# Tuning a nanobody against a TetR-type protein

The surface this nanobody covers is mostly helical, with hydrophobic side chains set among charged ones, many of them acidic. It belongs to an HTH tetR-type domain-containing protein from Actinomycetes.

Target sequence: MVDRAVKNPYPVRMARPRSFDEKQVLNAVRDQFWDAGYAATSLEDLMRVSGLGKGSLYAAFGDKRQLFLRALRSYTDDSHGHLREALAEAPRALDALRMLLEAPIDDSTGADARRGCLMANSTCELGNADPEVLDHAHRTYETSTALIGDCVARAQREGDLPAGADPIALARALLAAQQGLVFMSRTGLDAATLTATARSLAAQLLPDHSGD

Starting nanobody: EVQLVESGGGVVQPGRSLRLSCAASGFTLSYYEMHWVRQAPGKGLEWIGNIKMGGSTEYNPSLKSLVTISRDDSTNTLYLQMNSLRAEDTAIYYCARKRLYLFGPPSPDGDLYSWGKGTLVTVSS

Co-folded model of the target and the binder:
């Protein structure tokens, strides 16, 4: 005797519209990938931090890789928005450039001290294996370079940096230095050491033009 | 370590003025957007205003004519000037630092993450 009426575990797999904030979900998922990395993050982890079931995650974002790429792009878009705002807010462009080196170090000694930069971490983990991650890293650093370069050019026009210096070359040097500091902060170096290093880099890369 | 210490609270009469201080240590105050927030008894947090890196300020519209935020970069100190104090201004007053994520995302639950212990202001006859 076969009982067929009992074995339907659920009546509907169709995605219902869910009232959820995609940005809030992406931020939670981003933090999971940021803390554990791509490979060590399971679907169960993503369900837990997002508060969504498997079907809802896949319907909204695709598989784990697509969800990660969405979270990574959201991260870099937010980062560029904050960078653009911070560079524009400073009354003197030179002060904004010095802030690039010093301010992230102040935050790296708190609860988030060992997170580093998600773009850099992802490039190290996935750059050899995933061409989309590598391409996004390239575009992210080109955008950062352009924003910082515009700020260098503004500092030159304000008379605080030498007019003959190449703004793009200096912007790349500042970005490399900033990324190096953020990477070093992952090693647990104390705040005083990181701050002294940031100030030394600023003195070398952003000499006081007015003190001629 | 990062510390914010508010001072200058106390008991004041209605109609008087009061200036609160927030001494910052462990970071350069002028690199951060700084905020004043208060909590009246039995109420939630109320935003008072901010001061940005460049010195520009924004205020809660209901308080705009009564408060002024300033800072002294040489002493690493943030100030809140309050005028024409009223009984409803009785609260614990906090200064807070906005998290700065130049190459990282902001926290999804809010940008203010470093807070002082607060200073109590009581406005009473």
């Amino acid at each position: 005797m076969v009982d067929r009426a009992v074995k339907n575990p659920y009546p509907v797999r169709m995605a219902r519209p869910r009232s959820f904030d995609e940005k809030q979900v992406l931020n939670a998922v981003r933090d999971q990938f940021w803390d554990a990395g791509y490979a060590a993050t399971s679907l169960e982890d993503l369900m837990r931090v997002s508060g969504l079931g498997k079907g809802s995650l896949y319907a909204a974002f695709g598989d784990k890789r697509q969800l990660f790429l969405r979270a990574l792009r959201s991260y870099t878009d937010d980062s560029h928005g904050h960078l653009r705002e911070a560079l524009a807010e400073a009354p003197r462009a030179l002060d904004a450039l010095r802030m690039l080196l010093e301010a992230p170090i102040d935050d790296s000694t708190g609860a988030d001290a060992r997170r580093g930069c998600l773009m850099a971490n992802s490039t190290c983990e996935l750059g050899n294996a995933d061409p989309e991650v590598l391409d996004h890293a390239h575009r992210t650093y080109e955008t950062s370079t352009a924003l910082i370069g515009d700020c260098v050019a503004r500092a030159q026009r304000e008379g605080d940096l030498p007019a003959g210096a190449d703004p793009i070359a200096l912007a790349r040097a500042l970005l490399a230095a900033q990324q190096g500091l953020v990477f070093m902060s992952r090693t647990g170096l104390d705040a005083a050491t990181l701050t002294a290093t940031a100030r030394s880099l600023a003195a070398q890369l952003l000499p006081d033009h007015s003190g001629d | 370590e990062v510390q914010l210490v508010e001072s200058g609270g106390g008991v004041v009469q209605p109609g008087r003025s009061l200036r609160l201080s927030c001494a910052a240590s462990g970071f350069t105050l002028s690199y951060y957007e700084m905020h004043w927030v208060r909590q009246a008894p039995g109420k939630g947090l109320e935003w008072i205003g901010n001061i940005k890196m460049g010195g520009s300020t924004e205020y809660n519209p209901s308080l705009k004519s009564l408060v002024t935020i300033s800072r002294d970069d040489s002493t690493n100190t943030l100030y809140l000037q309050m005028n024409s104090l009223r009984a409803e201004d009785t609260a614990i007053y906090y200064c807070a630092r906005k998290r700065l994520y130049l190459f990282g995302p902001p926290s999804p639950d809010g940008d203010l993450y470093s807070w002082g212990k607060g200073t109590l202001v009581t406005v009473s006859s």

All structures and binding outcomes here are computed, reflecting how good an interface looks in a model, and none has been tested experimentally. Numbering runs sequentially along each chain, without an antibody scheme. Each mutant is built on and compared with the reference, the best design so far.

## 1. M53F+D111E

In the binder's CDR2, Met53 rests against target Glu89, Ala90, Asp95 and Met99, while Asp111 in CDR3 has no stable partner. The pair is predicted to improve binding and becomes the reference. Phe53 lies against target Ala86, Ala90, Ala96 and Met99, and Glu111 stays free. A ring plausibly suits this nonpolar patch, although neither mutation is tested alone.

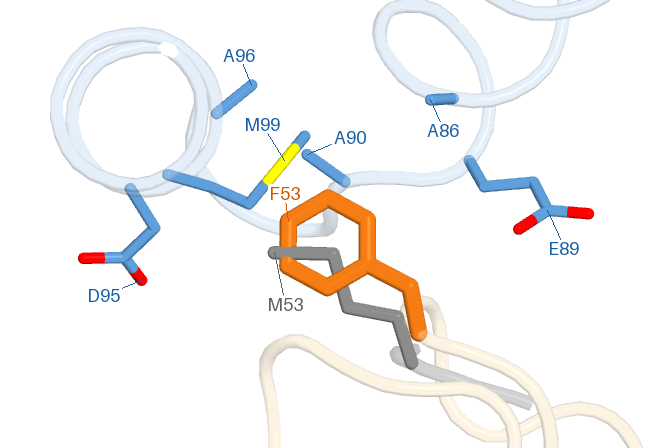
M53F beside target Ala86, Ala90, Ala96 and Met99, with the old side chain gray, the new one orange and target residues blue. These views use one predicted model apiece and draw its polar contacts as dashes; a bond that most other predictions lack is treated as absent in the text.

## 2. G104L+Y113L

In CDR3, the Gly104 backbone hydrogen-bonds to target Ser79, and Tyr113 grazes target Gly110. Predicted affinity falls, so the reference stands. Leu104 meets target Trp34 but loses the hydrogen bond, and Leu113 only brushes target Asp107. The loop may need glycine's small size or flexibility here.

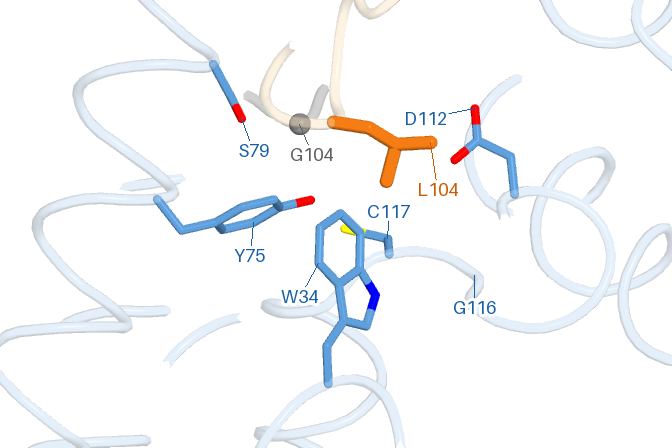
G104L with target Trp34, Tyr75 and Ser79.

## 3. Y101F

Tyr101 of CDR3 makes a backbone hydrogen bond to target His82. Removing its hydroxyl leaves predicted binding about level, and the mutation is not kept. Phe101 retains that bond and contacts target Tyr75, Asp78, Ser79 and His82. Losses nearby, including the bond from binder Gly104 to Ser79, may offset the new packing.

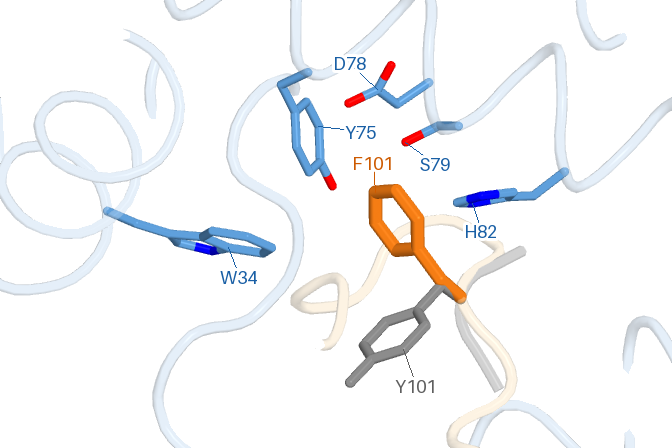
Y101F with target Tyr75, Asp78, Ser79 and His82.

## 4. R99G

Arg99 of CDR3 forms a salt bridge with target Asp112. The mutant ranks about the same as the reference, which stays. Gly99 has no lasting contact, but the pose shifts: binder Leu102 gains a backbone bond to target Gln178, while binder Phe103 loses one to target Tyr75. The salt bridge appears dispensable.

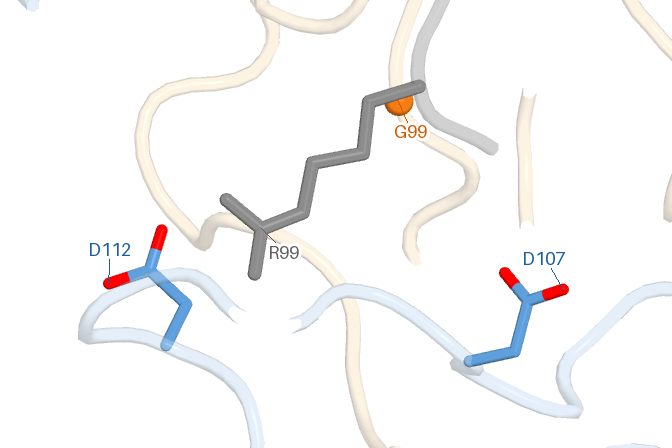
R99G with target Asp107 and Asp112.

## 5. F27M+G54D

Phe27 in CDR1 skims target Asp106, and Gly54 in CDR2 lightly touches target Glu89 and Pro91. The result is a large predicted loss, and both mutations are dropped. The nanobody can no longer be placed reliably. Repulsion between Asp54 and Glu89 could contribute, as could weaker internal support for CDR1.

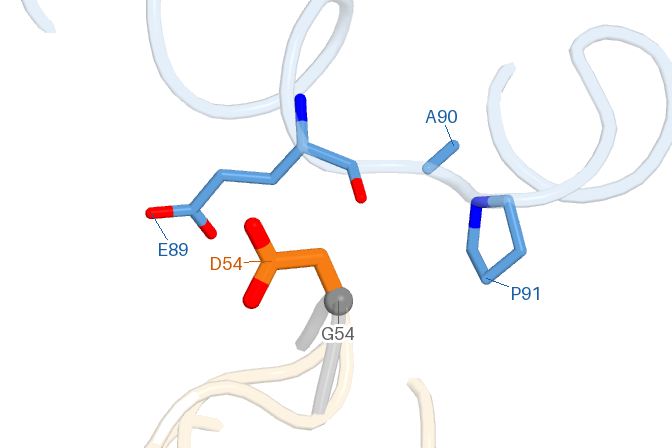
G54D laid onto the reference pose, near target Glu89, Ala90 and Pro91.

## 6. E111D+Y113D

Binder Glu111 makes no steady contact, and Tyr113 just reaches target Gly110. Predicted affinity is essentially unchanged, and the reference keeps both residues. Asp111 remains free, while Asp113 approaches the like charge of target Asp107 at no evident cost. Both positions seem peripheral, which points toward Phe53 as the source of the first predicted gain.

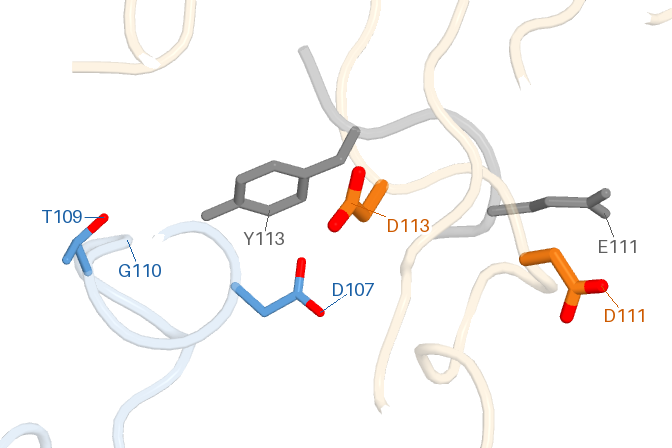
E111D+Y113D with target Asp107, Thr109 and Gly110.

## 7. P105M+P106H

In CDR3, Pro105 sits against target Arg30, Trp34 and Tyr75, and Pro106 against target His82. Replacing both makes little difference to predicted binding, and the prolines stay. In a shifted pose, Met105 finds target Val182 and His106 finds target Asp107. The loop apparently has another arrangement of similar quality.

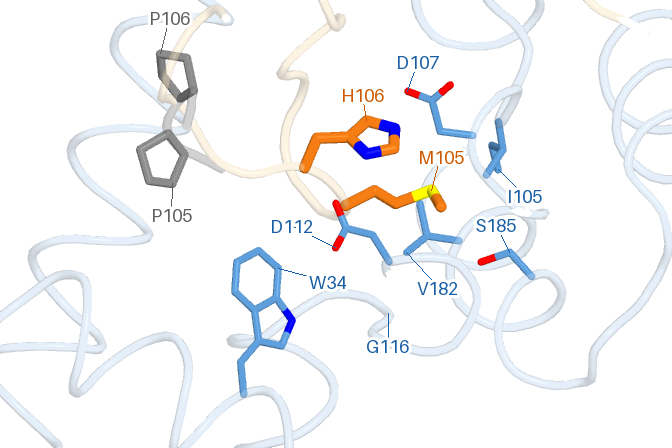
P105M+P106H near target Asp107 and Val182, with the old binder laid onto the new pose.

## 8. L100R

Leu100 of CDR3 contacts target Met99 and Ala103, with a backbone bond to target Asp107. Predicted affinity rises, making this mutant the reference. Arg100 preserves the Met99 contact and the backbone bond, and adds a salt bridge to target Glu89. Arginine probably fits because its aliphatic stem can lie on methionine while its charged tip reaches the acid.

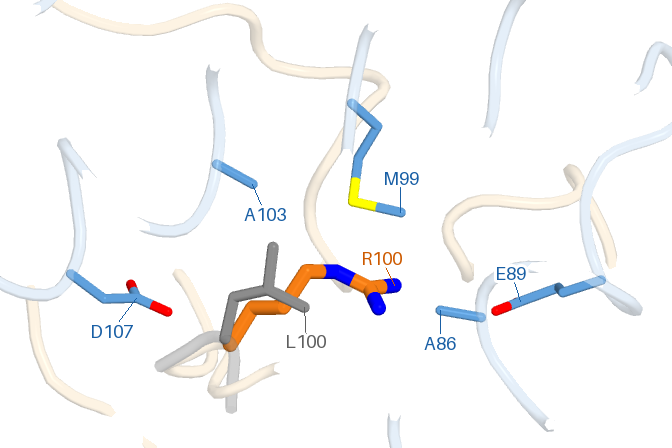
L100R with target Glu89, Met99, Ala103 and Asp107.

## 9. R100F

Binder Arg100 now engages target Glu89, Met99 and Asp107. With phenylalanine there, the design ranks far worse, so arginine stays. Phe100 keeps the backbone bond and touches target Met99, Ala103 and Pro104, but cannot form the salt bridge. Since leucine also lacks the charge, the rigid ring's bulk may add to the penalty.

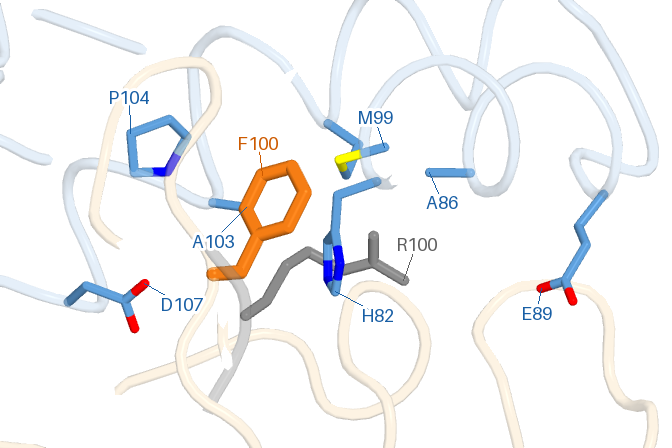
R100F with target Glu89, Met99, Ala103 and Pro104.

## 10. Y31I+Y32D

In CDR1, Tyr31 lies across target Arg98, Met99 and Glu102, while Tyr32 hydrogen-bonds to target Asp106 and the Ala103 backbone. These mutations are predicted to impair binding severely and are discarded. The pose moves, with Ile31 touching Met99, Glu102 and Ala103, and Asp32 disengaged. Losing Tyr32's bonds and bringing an acid toward an acidic surface could both hurt, though the share due to Y31I is unknown.

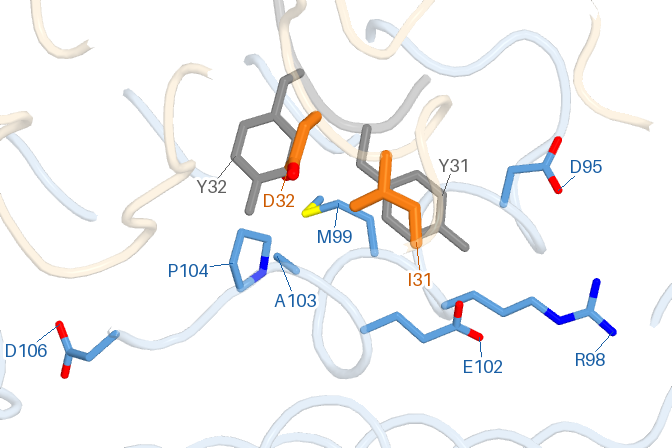
Y31I+Y32D with target Arg98, Met99, Glu102 and Asp106.

## 11. P105N

Binder Pro105 leans on target Arg30 and Tyr75 in this reference. Asparagine brings neither a clear predicted gain nor a loss, and is not adopted. Asn105 hydrogen-bonds to target His82 and, through its backbone, to Arg30. Meanwhile binder Arg100 loses its bridge to target Glu89, so either the new bonds compensate or that bridge is only part of arginine's value.

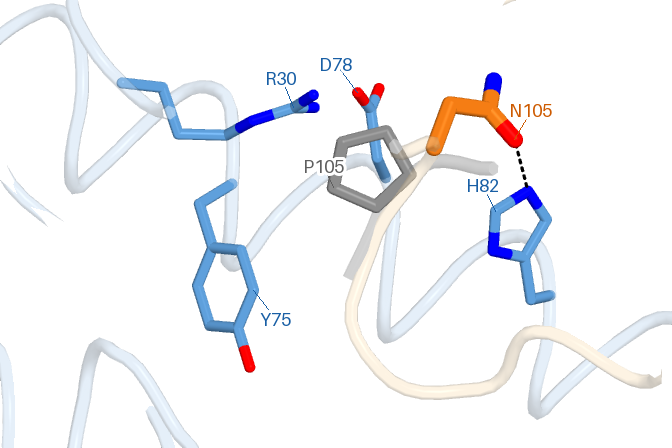
P105N with target Arg30, Tyr75 and His82.

## 12. G104Y

The backbone of binder Gly104 bonds to target Ser79 and His82. Predicted affinity decreases, and glycine is retained. Tyr104 instead contacts target Ile105 in a shifted pose, and binder Arg100 loses its salt bridge. This single mutation echoes the earlier leucine mutant, suggesting that a bulky side chain keeps the backbone from its partners.

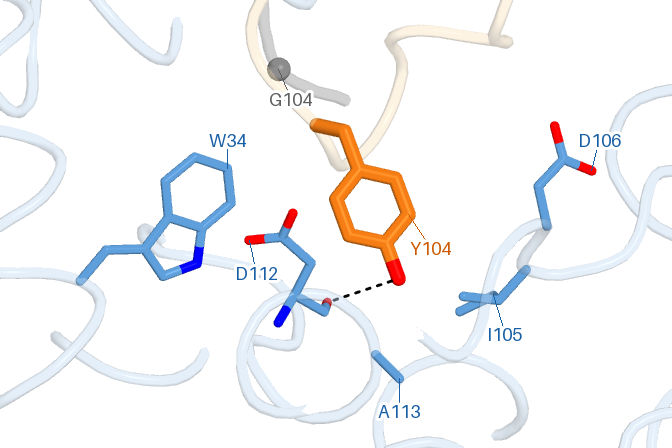
G104Y near target Trp34 and Ile105, with the old binder laid onto the new pose.

## 13. Y31R+R99Y

Binder Tyr31 covers target Arg98, Met99 and Glu102, and binder Arg99 pairs with target Asp112. A large predicted loss leaves the reference in place. No trustworthy pose emerges, so contacts cannot explain it. Because binder position 99 tolerates glycine, suspicion falls on placing Arg31 beside target Arg98, though a bulky Tyr99 could also interfere.

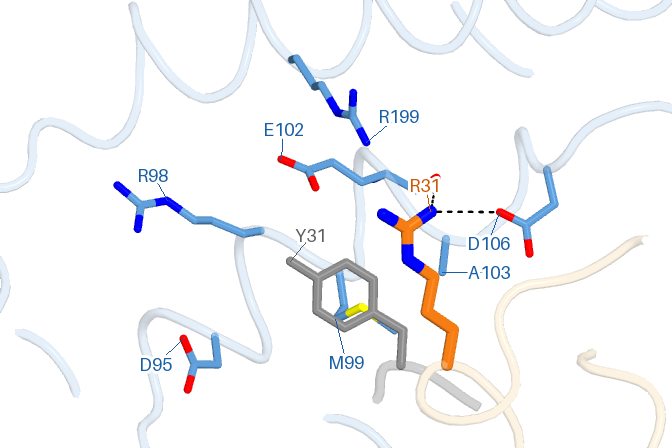
Y31R with target Arg98, Met99 and Glu102.

## 14. Y31I+G54M

Binder Tyr31 has those same partners, and Gly54 sits at the edge of target Glu89 and Pro91. This mutant ranks far worse and is set aside. Its placement is too uncertain to read contacts from. Every mutant altering Tyr31 or Gly54 fares badly, hinting that the ring and the compact turn matter, but neither position is changed alone.

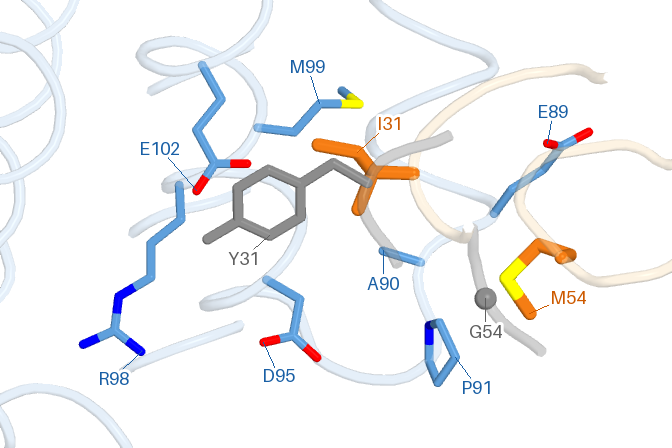
Y31I+G54M with target Glu89, Pro91, Arg98 and Glu102.

## 15. R99K+Y101F

Binder Arg99 and Tyr101 both engage target Asp112 at this stage, by a salt bridge and a hydrogen bond respectively. Predicted affinity increases, and both mutations are carried forward. Lys99 lies against target Asp106, while Phe101 contacts target Asp106 and Asp107 and makes a backbone bond to target His82. Releasing Asp112 may let the loop settle better. Y101F alone is neutral in an earlier reference, so the benefit could come from lysine, the combination, or the presence of Arg100.

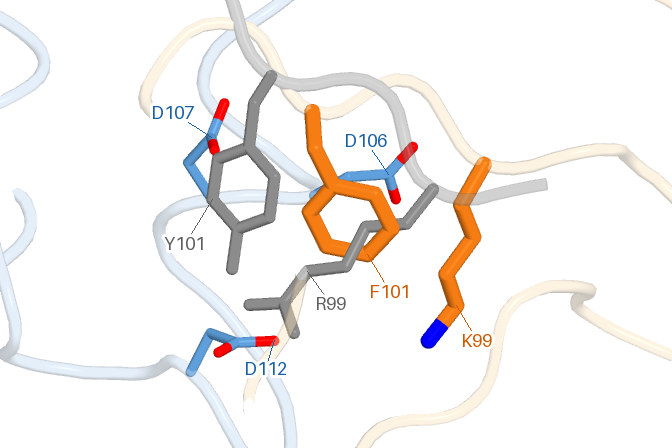
R99K+Y101F with target Asp106, Asp107 and Asp112.

## The final design

The best design carries M53F+R99K+L100R+Y101F+D111E. It ranks far better than the start, and its interface is modelled with confidence.

Final sequence: EVQLVESGGGVVQPGRSLRLSCAASGFTLSYYEMHWVRQAPGKGLEWIGNIKFGGSTEYNPSLKSLVTISRDDSTNTLYLQMNSLRAEDTAIYYCARKKRFLFGPPSPDGELYSWGKGTLVTVSS

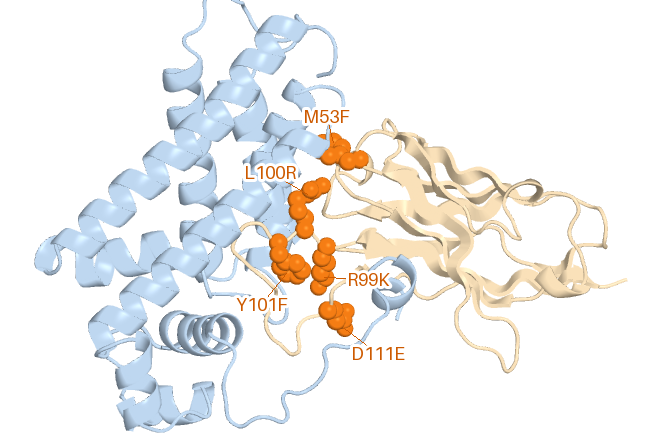
The final complex, with the target pale blue, the binder pale orange and side chains that differ from the start as orange spheres.

## What this target wants

The predictions favor covering target Met99 with all three CDRs: tyrosine at binder position 31, phenylalanine at 53 against the neighboring alanines, and arginine at 100 reaching target Glu89.

The target's acidic stretch takes polar partners in the final model. Binder Thr28 hydrogen-bonds to target Glu102, binder Arg97 pairs with target Asp106, and the backbones of binder Leu102 and Phe103 bond to target Asp107. Phe103 also rests against target Cys117, Gln178 and Val182. These binder residues are never mutated, so their importance is inferred from structure alone. Beside them, Lys99 and Phe101 are favored as a pair, while binder positions 105, 106, 111 and 113 appear more tolerant.

The predictions disfavor phenylalanine at binder position 100 and bulk in place of Gly104. On the less direct evidence of double mutants, they also favor keeping Phe27, Tyr31, Tyr32 and Gly54, and avoiding new acids in CDR1 and CDR2 where those loops face the target's own.